# Substitutions in a minibinder against a CheW-like domain

The binder covers a surface of strands, with an adjoining helical segment and loops, on a CheW-like domain-containing protein from Myxococcia. Aliphatic side chains lie there among polar and charged ones, including several arginines.

Target sequence: MSGGAQGATLMPAWDSDTGAVAVLAVLAGDEAYGFPLSAVREILAPPPLTEVPRAPSHFLGVIAVRGQIITVIDLPKMLHLEAEQTDPYGRILLVDNGEELIGVAVDRVIQVYRMEPNQIEYASAMSAELSDYVVGVGRVPSGSSADAEDMLILIDPVSLLGGVQ

Starting binder, 69 residues: PSEREKKLLELLREFLKEDAESEEEAERIIKGAMEIYREEVKTKEDFENFINYIKGLHEEGRLPLIFAN

Backbone model:
Amino acid sequence: MSGGAQGATLMPAWDSDTGAVAVLAVLAGDEAYGFPLSAVREILAPPPLTEVPRAPSHFLGVIAVRGQIITVIDLPKMLHLEAEQTDPYGRILLVDNGEELIGVAVDRVIQVYRMEPNQIEYASAMSAELSDYVVGVGRVPSGSSADAEDMLILIDPVSLLGGVQ
Amino acid sequence: PSEREKKLLELLREFLKEDAESEEEAERIIKGAMEIYREEVKTKEDFENFINYIKGLHEEGRLPLIFAN
């Protein structure tokens, strides 16, 4: 691992040569998403959001957190997924991309999973057509049922900031 | 308080002996967690998910993330 921001935030969470990774599962729109828990700095109740004129569609606005102005984005819109957002947003995740904190609006937090590498089908192994923001798809146990699995769209925190830095 | 609520409070208090730096921080975290609980936990499955969320945060030393702002 390098001492750079990319190495500290991204590599251990999604690297296939390490052990289990803690993943925060959330619901946004009609889909479940996973974030490496190590990249999540806070989980906020939704504060007042200030809209920014002429921003990209996935840019919901900004919030102030302890004097710091934080950009807030909508995952489904950034991934070009058709999803209905219901008002109000349930939570905002403050996600560290290694350079700055970005707010991610989600409908609710589901739980934390510890995922092994064999539970992840990485985007580079599947198709180049997956969004640049997606590491892959994770399979996790569904509640208490041993045979049932839920699917998570696994997000690369570093890639989320390519257009909104 | 329901049996589920009592169980959740016991779990939070036990974990926060390790995770919180003060009693004031522990109470703030409990308040935040209970707000999420009351808003979002309706079914038995919701409760099991929420317990796994709390346990997962504790295992990673991240339980204080629950506090708002």

All structures and outcomes are computed, and none has been confirmed by experiment. Each variant is made from, and compared with, the current lead, the best binder up to that point. The first lead is the starting design, which cannot be placed reliably on the target.

## 1. L57V

L57V shortens a leucine in binder helix 3 whose starting contacts are unknown. The predicted interface is less stable, and the starting design remains the lead. The variant also lacks a reliable placement, so contacts cannot explain the decline.

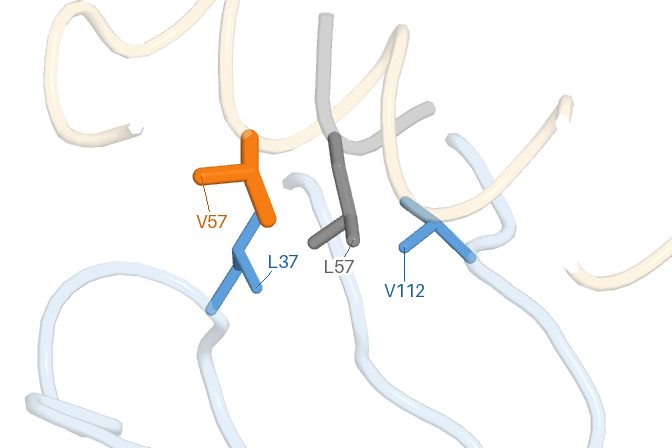
L57V near target L37 and V112, with the old side chain gray, the new one orange and target residues blue. Each close-up shows one of several predicted models, with close polar atoms joined by dashes; the description keeps to bonds found in a majority of the models.

## 2. N52V

N52V replaces a polar helix 3 residue, also without assignable contacts. The substitution pushes predicted binding downward and is dropped. Placement stays uncertain, though valine's modest helix propensity may contribute to the loss.

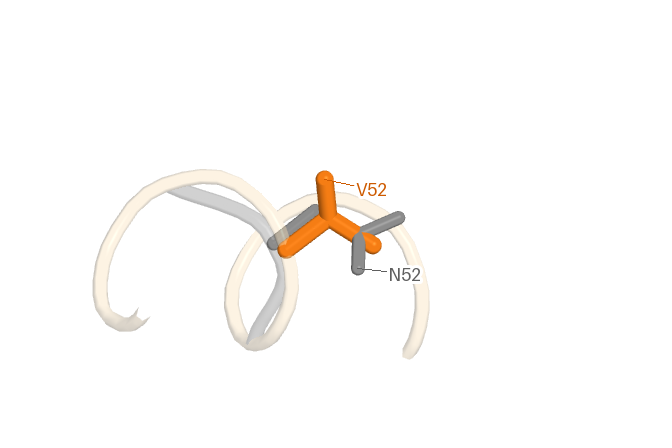
N52V, with the old binder laid onto the new pose and no target residue close enough to draw.

## 3. L65V

L65V trims a helix 4 leucine whose partners are unresolved. The prediction is essentially unchanged binding, and the lead stands. V65 only grazes target R41, suggesting that exchanging these aliphatic side chains matters little here.

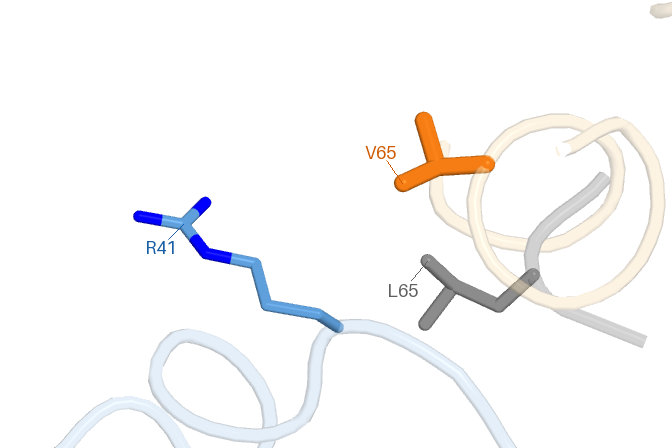
L65V beside target R41, with the old binder laid onto the new pose.

## 4. E40F

E40F puts an aromatic ring in place of a helix 2 glutamate with no established contacts. The net result is poorer predicted binding, so glutamate stays. No dependable pose emerges to show why.

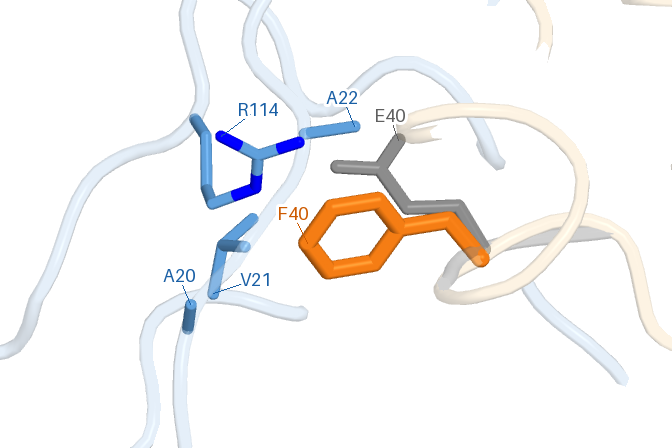
E40F near target A20, V21, A22 and R114, with the old binder laid onto the new pose.

## 5. Y53L

Y53L exchanges a helix 3 tyrosine, its contacts undetermined, for leucine. Set against the current lead, the variant is far superior in predicted binding and replaces it. The binder now has a defined pose, with L53 resting against target V109 and Q111. A compact, branched hydrophobic side chain probably fits this strand surface better than a bulky phenol.

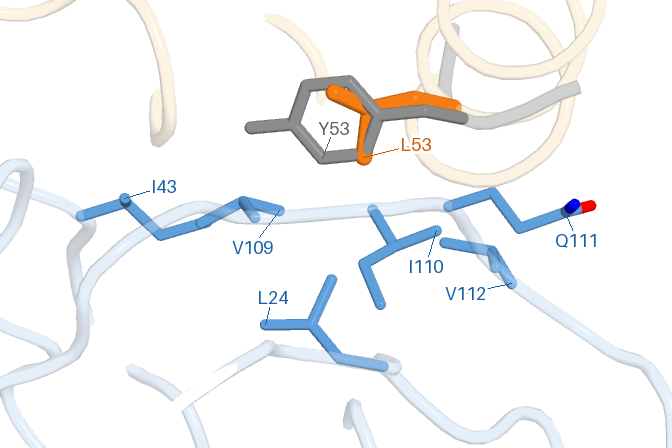
Y53L among target L24, I43, V109, I110, Q111 and V112.

## 6. I36L

I36L alters a helix 2 residue that lies against target R91. The modelled interface is more stable, and I36L/Y53L becomes the lead. L36 still meets R91, while binder N49 gains packing against target Q111 and binder E40 loses its salt bridge to R91. Moving the side-chain branch away from the backbone may let the helices settle more favorably.

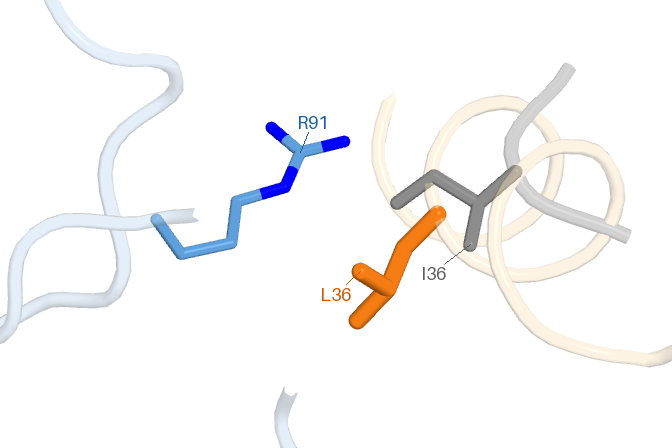
I36L beside target R91.

## 7. L53M

L53M changes the helix 3 leucine that sits against target V109 and Q111. It pushes predicted binding sharply downward, and leucine is retained. M53 reaches the same partners, but binder N52 no longer packs against Q111. Hydrophobicity alone seems insufficient, as the longer, more flexible methionine may disturb the neighboring fit.

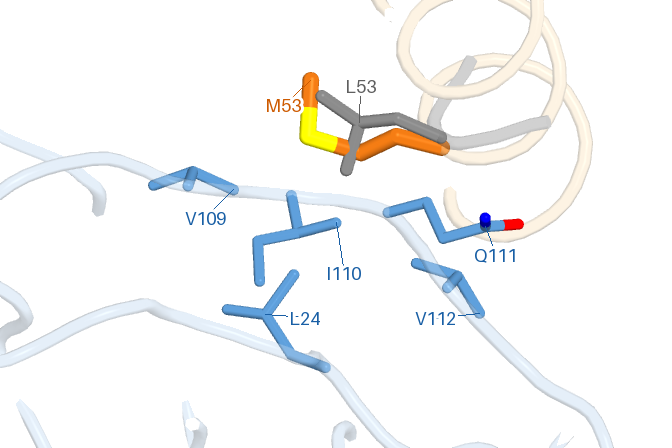
L53M among target L24, V109, I110, Q111 and V112.

## 8. L65S

L65S places serine in helix 4, where leucine only brushes target R41 and E42. The prediction is greatly enhanced binding, making I36L/Y53L/L65S the current lead.

S65 is just as peripheral, but binder R62 gains a hydrogen bond to the target R41 backbone. Packing is lost between binder N49 and target Q111, and between binder I66 and target V40. The benefit is probably indirect, with a small polar residue letting helix 4 seat better.

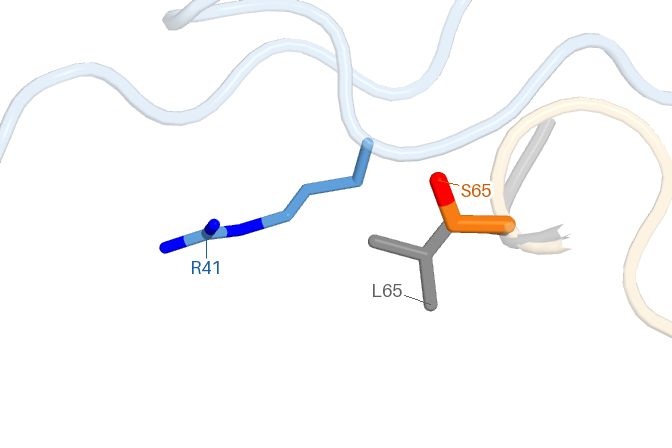
L65S beside target R41.

## 9. R62W

R62W replaces the helix 4 arginine that lies against target L37 and hydrogen-bonds to the backbone of L37, V40 and R41. The result is much poorer predicted binding, and the lead stands. The binder can no longer be placed reliably. Tryptophan presumably cannot reproduce arginine's reach and spread of hydrogen-bond donors.

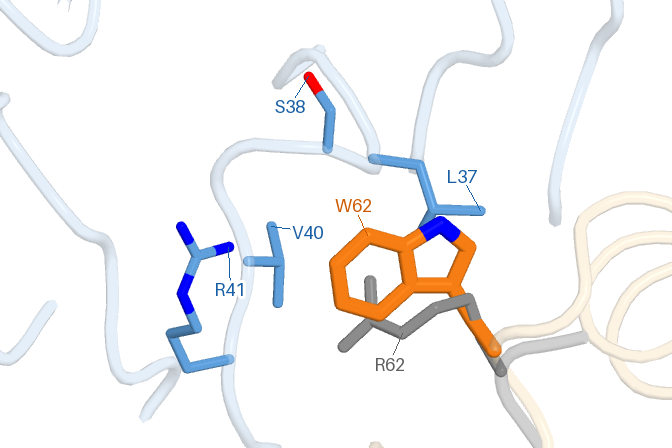
R62W near target L37, S38, V40 and R41.

## 10. I66Q

I66Q alters a helix 4 residue that meets target I43 through packing and a backbone-to-backbone hydrogen bond. Against the current lead, predicted binding is far inferior, so isoleucine stays.

Q66 hydrogen-bonds to the backbone of target V40, R41 and I43 and leans on E42. However, packing against I43 disappears, binder E40 loses target V109, and binder L57 loses target V112. The new polar contacts apparently fail to repay these losses.

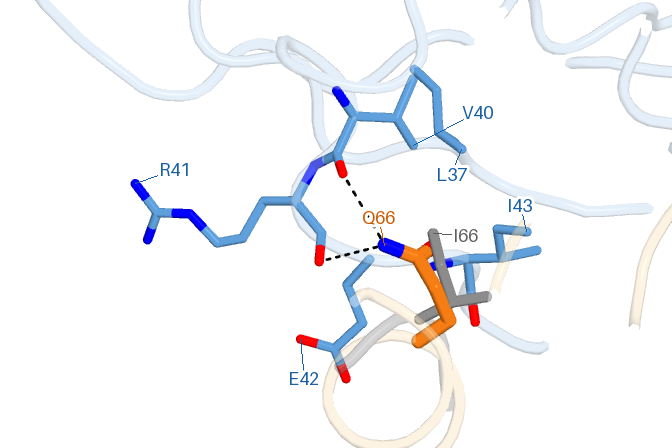
I66Q among target L37, V40, R41, E42 and I43.

## 11. D46W

D46W replaces the helix 3 aspartate that forms a salt bridge with target R108. The computed interface is far less stable, and the variant is dropped. W46 finds no steady partner, the pose shifts, and binder E40 loses packing against target R108 and V109 and its hydrogen bond to V109. The charge pair likely helps hold the binder in register.

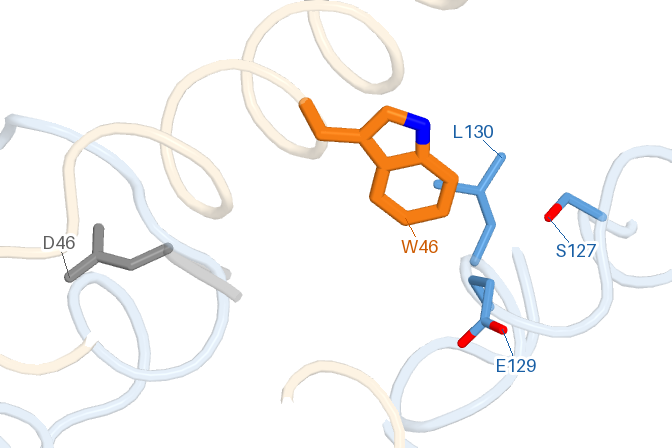
D46W near target S127, E129 and L130, with the old binder laid onto the new pose.

## 12. L53R

L53R introduces a charge where binder helix 3 rests on target V109 and Q111. It drives predicted binding steeply downward and is not kept. No reliable pose remains. A long cationic side chain is probably hard to accommodate on this largely nonpolar patch.

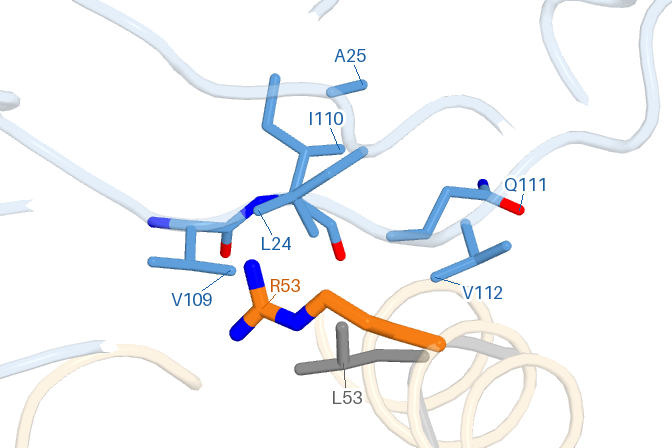
L53R laid onto the earlier design's pose, near target L24, A25 and V109 to V112.

## 13. N69R

N69R changes the binder's terminal loop residue, whose backbone hydrogen-bonds to target R66. The prediction is no appreciable change in binding, and the lead stands. R69 brings a like charge near R66, while binder I66 gains packing against target V40 and E42. These effects may offset each other.

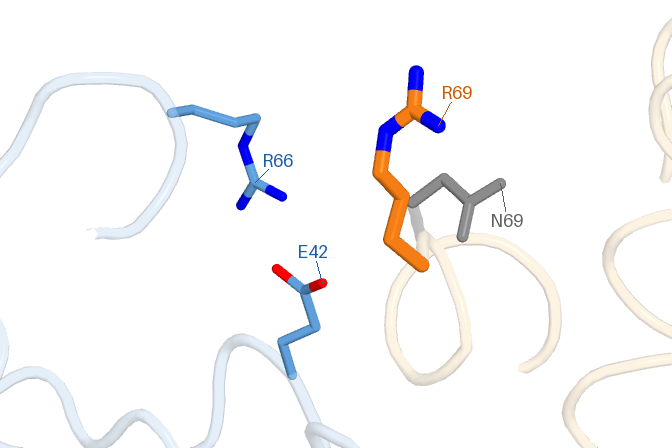
N69R near target E42 and R66.

## 14. N49T

N49T alters a helix 3 asparagine that contacts target I110 and hydrogen-bonds to Q111. On balance, predicted binding is poorer, so asparagine stays. T49 touches both partners but lacks the hydrogen bond, suggesting that the amide's reach and geometry matter.

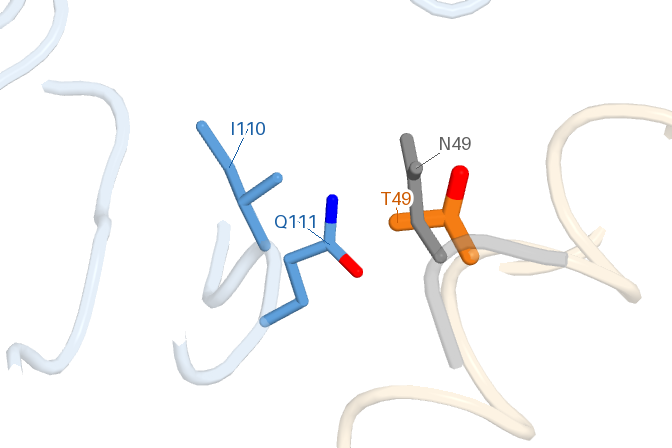
N49T beside target I110 and Q111.

## 15. D46Y

D46Y substitutes tyrosine for the helix 3 aspartate paired with target R108. Compared with the current lead, the variant is far inferior in predicted binding and is set aside. Y46 has no persistent contact, and binder E40 loses its hydrogen bonds to target R108 and V109 and its packing against V109. Binder I66 gains contact with target V40 and E42, apparently too little to replace the salt bridge and its neighbors.

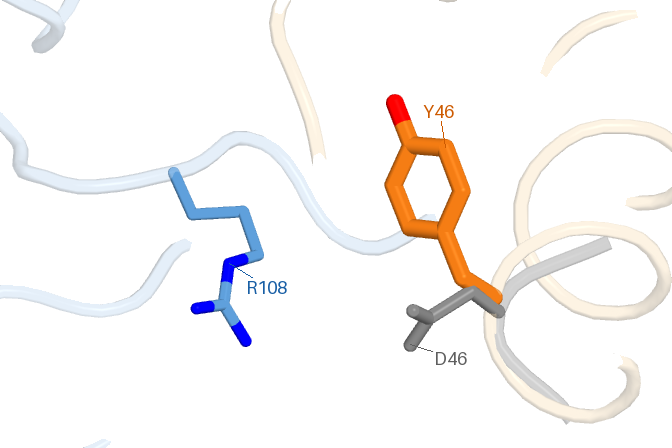
D46Y near target R108.

## 16. S65K

S65K lengthens the helix 4 residue that skims target R41 and E42. The modelled interface is far less stable, and serine is retained. K65 remains marginal, but binder R62 loses hydrogen bonds to the target L37 and R41 backbone. Binder L57 also leaves target V112, although binder I66 gains target E42. Lysine's length, or its charge near R41, may unsettle the helix.

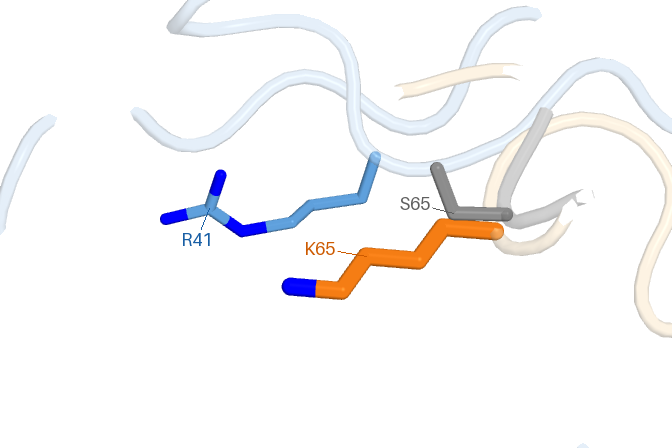
S65K beside target R41.

## 17. E40Y

E40Y replaces the helix 2 glutamate that packs against target R108 and V109, bonding to the V109 backbone and, through its own backbone, to R108. It pushes predicted binding strongly downward and is dropped. Y40 keeps the R108 contacts and reaches target R91, and binder I66 gains target V40, but both links to V109 vanish. The ring probably cannot replace glutamate's fit along the strand.

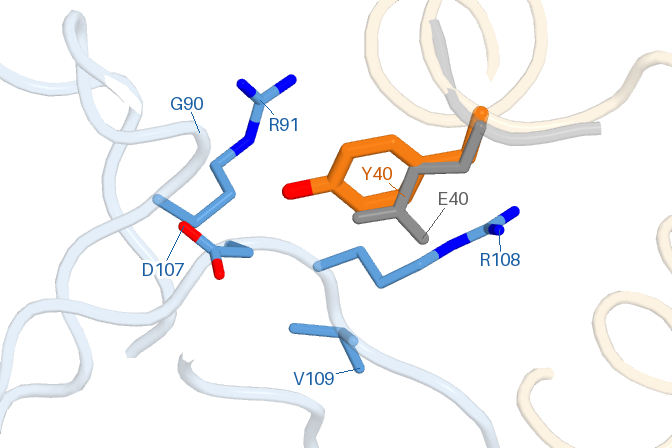
E40Y among target G90, R91, D107, R108 and V109.

## 18. I66F

I66F enlarges the helix 4 residue that packs against target I43 and pairs with its backbone. The prediction is about the same binding, and the lead stands. F66 preserves both interactions and also reaches target L24, V40, E42 and L93, while binder F67 gains contact with I43. The site appears to tolerate a larger hydrophobic group, though the contacts do not explain why the added packing brings no gain.

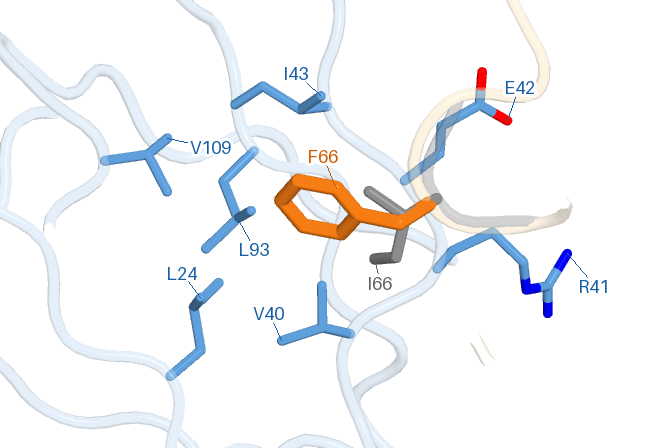
I66F among target L24, V40, E42, I43 and L93.

## The best design and what the target favors

The best design is I36L/Y53L/L65S, which has a confidently modelled interface and far better predicted binding than the start.

Final sequence: PSEREKKLLELLREFLKEDAESEEEAERIIKGAMELYREEVKTKEDFENFINLIKGLHEEGRLPSIFAN

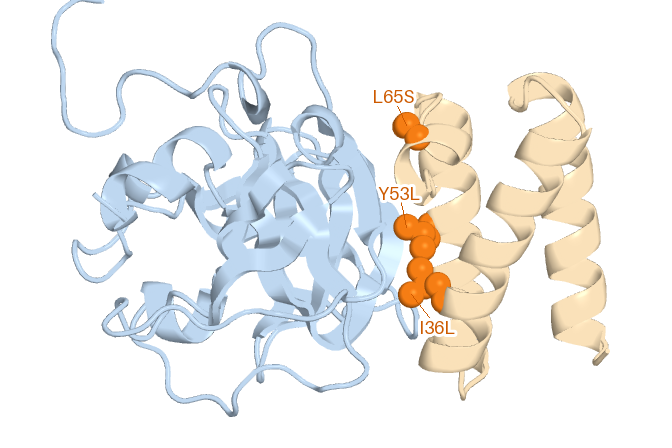
The final complex, with the target pale blue, the binder pale orange and the side chains changed by I36L/Y53L/L65S as orange spheres.

The predictions favor a closely fitted hydrophobic center. Binder position 53 prefers leucine over tyrosine, methionine or arginine against target V109 and Q111. Binder L57 covers target L37 and V112, position 66 accepts isoleucine or phenylalanine against target I43, and position 36 prefers leucine to isoleucine beside target R91.

Around this center, they favor specific polar partners: binder D46 with target R108, binder E40 with the target V109 backbone, binder N49 with target Q111, and binder R62 with the target backbone at L37, V40 and R41. Binder E39 and E60 also form modelled salt bridges with target R91 and R114, respectively, although no variant tests them.

Position 65 fares best as a small, polar serine, despite scarcely meeting the target. The predictions disfavor aromatic rings in place of the polar anchors at binder positions 40, 46 and 62, long cationic side chains at 53 and 65, and glutamine at 66.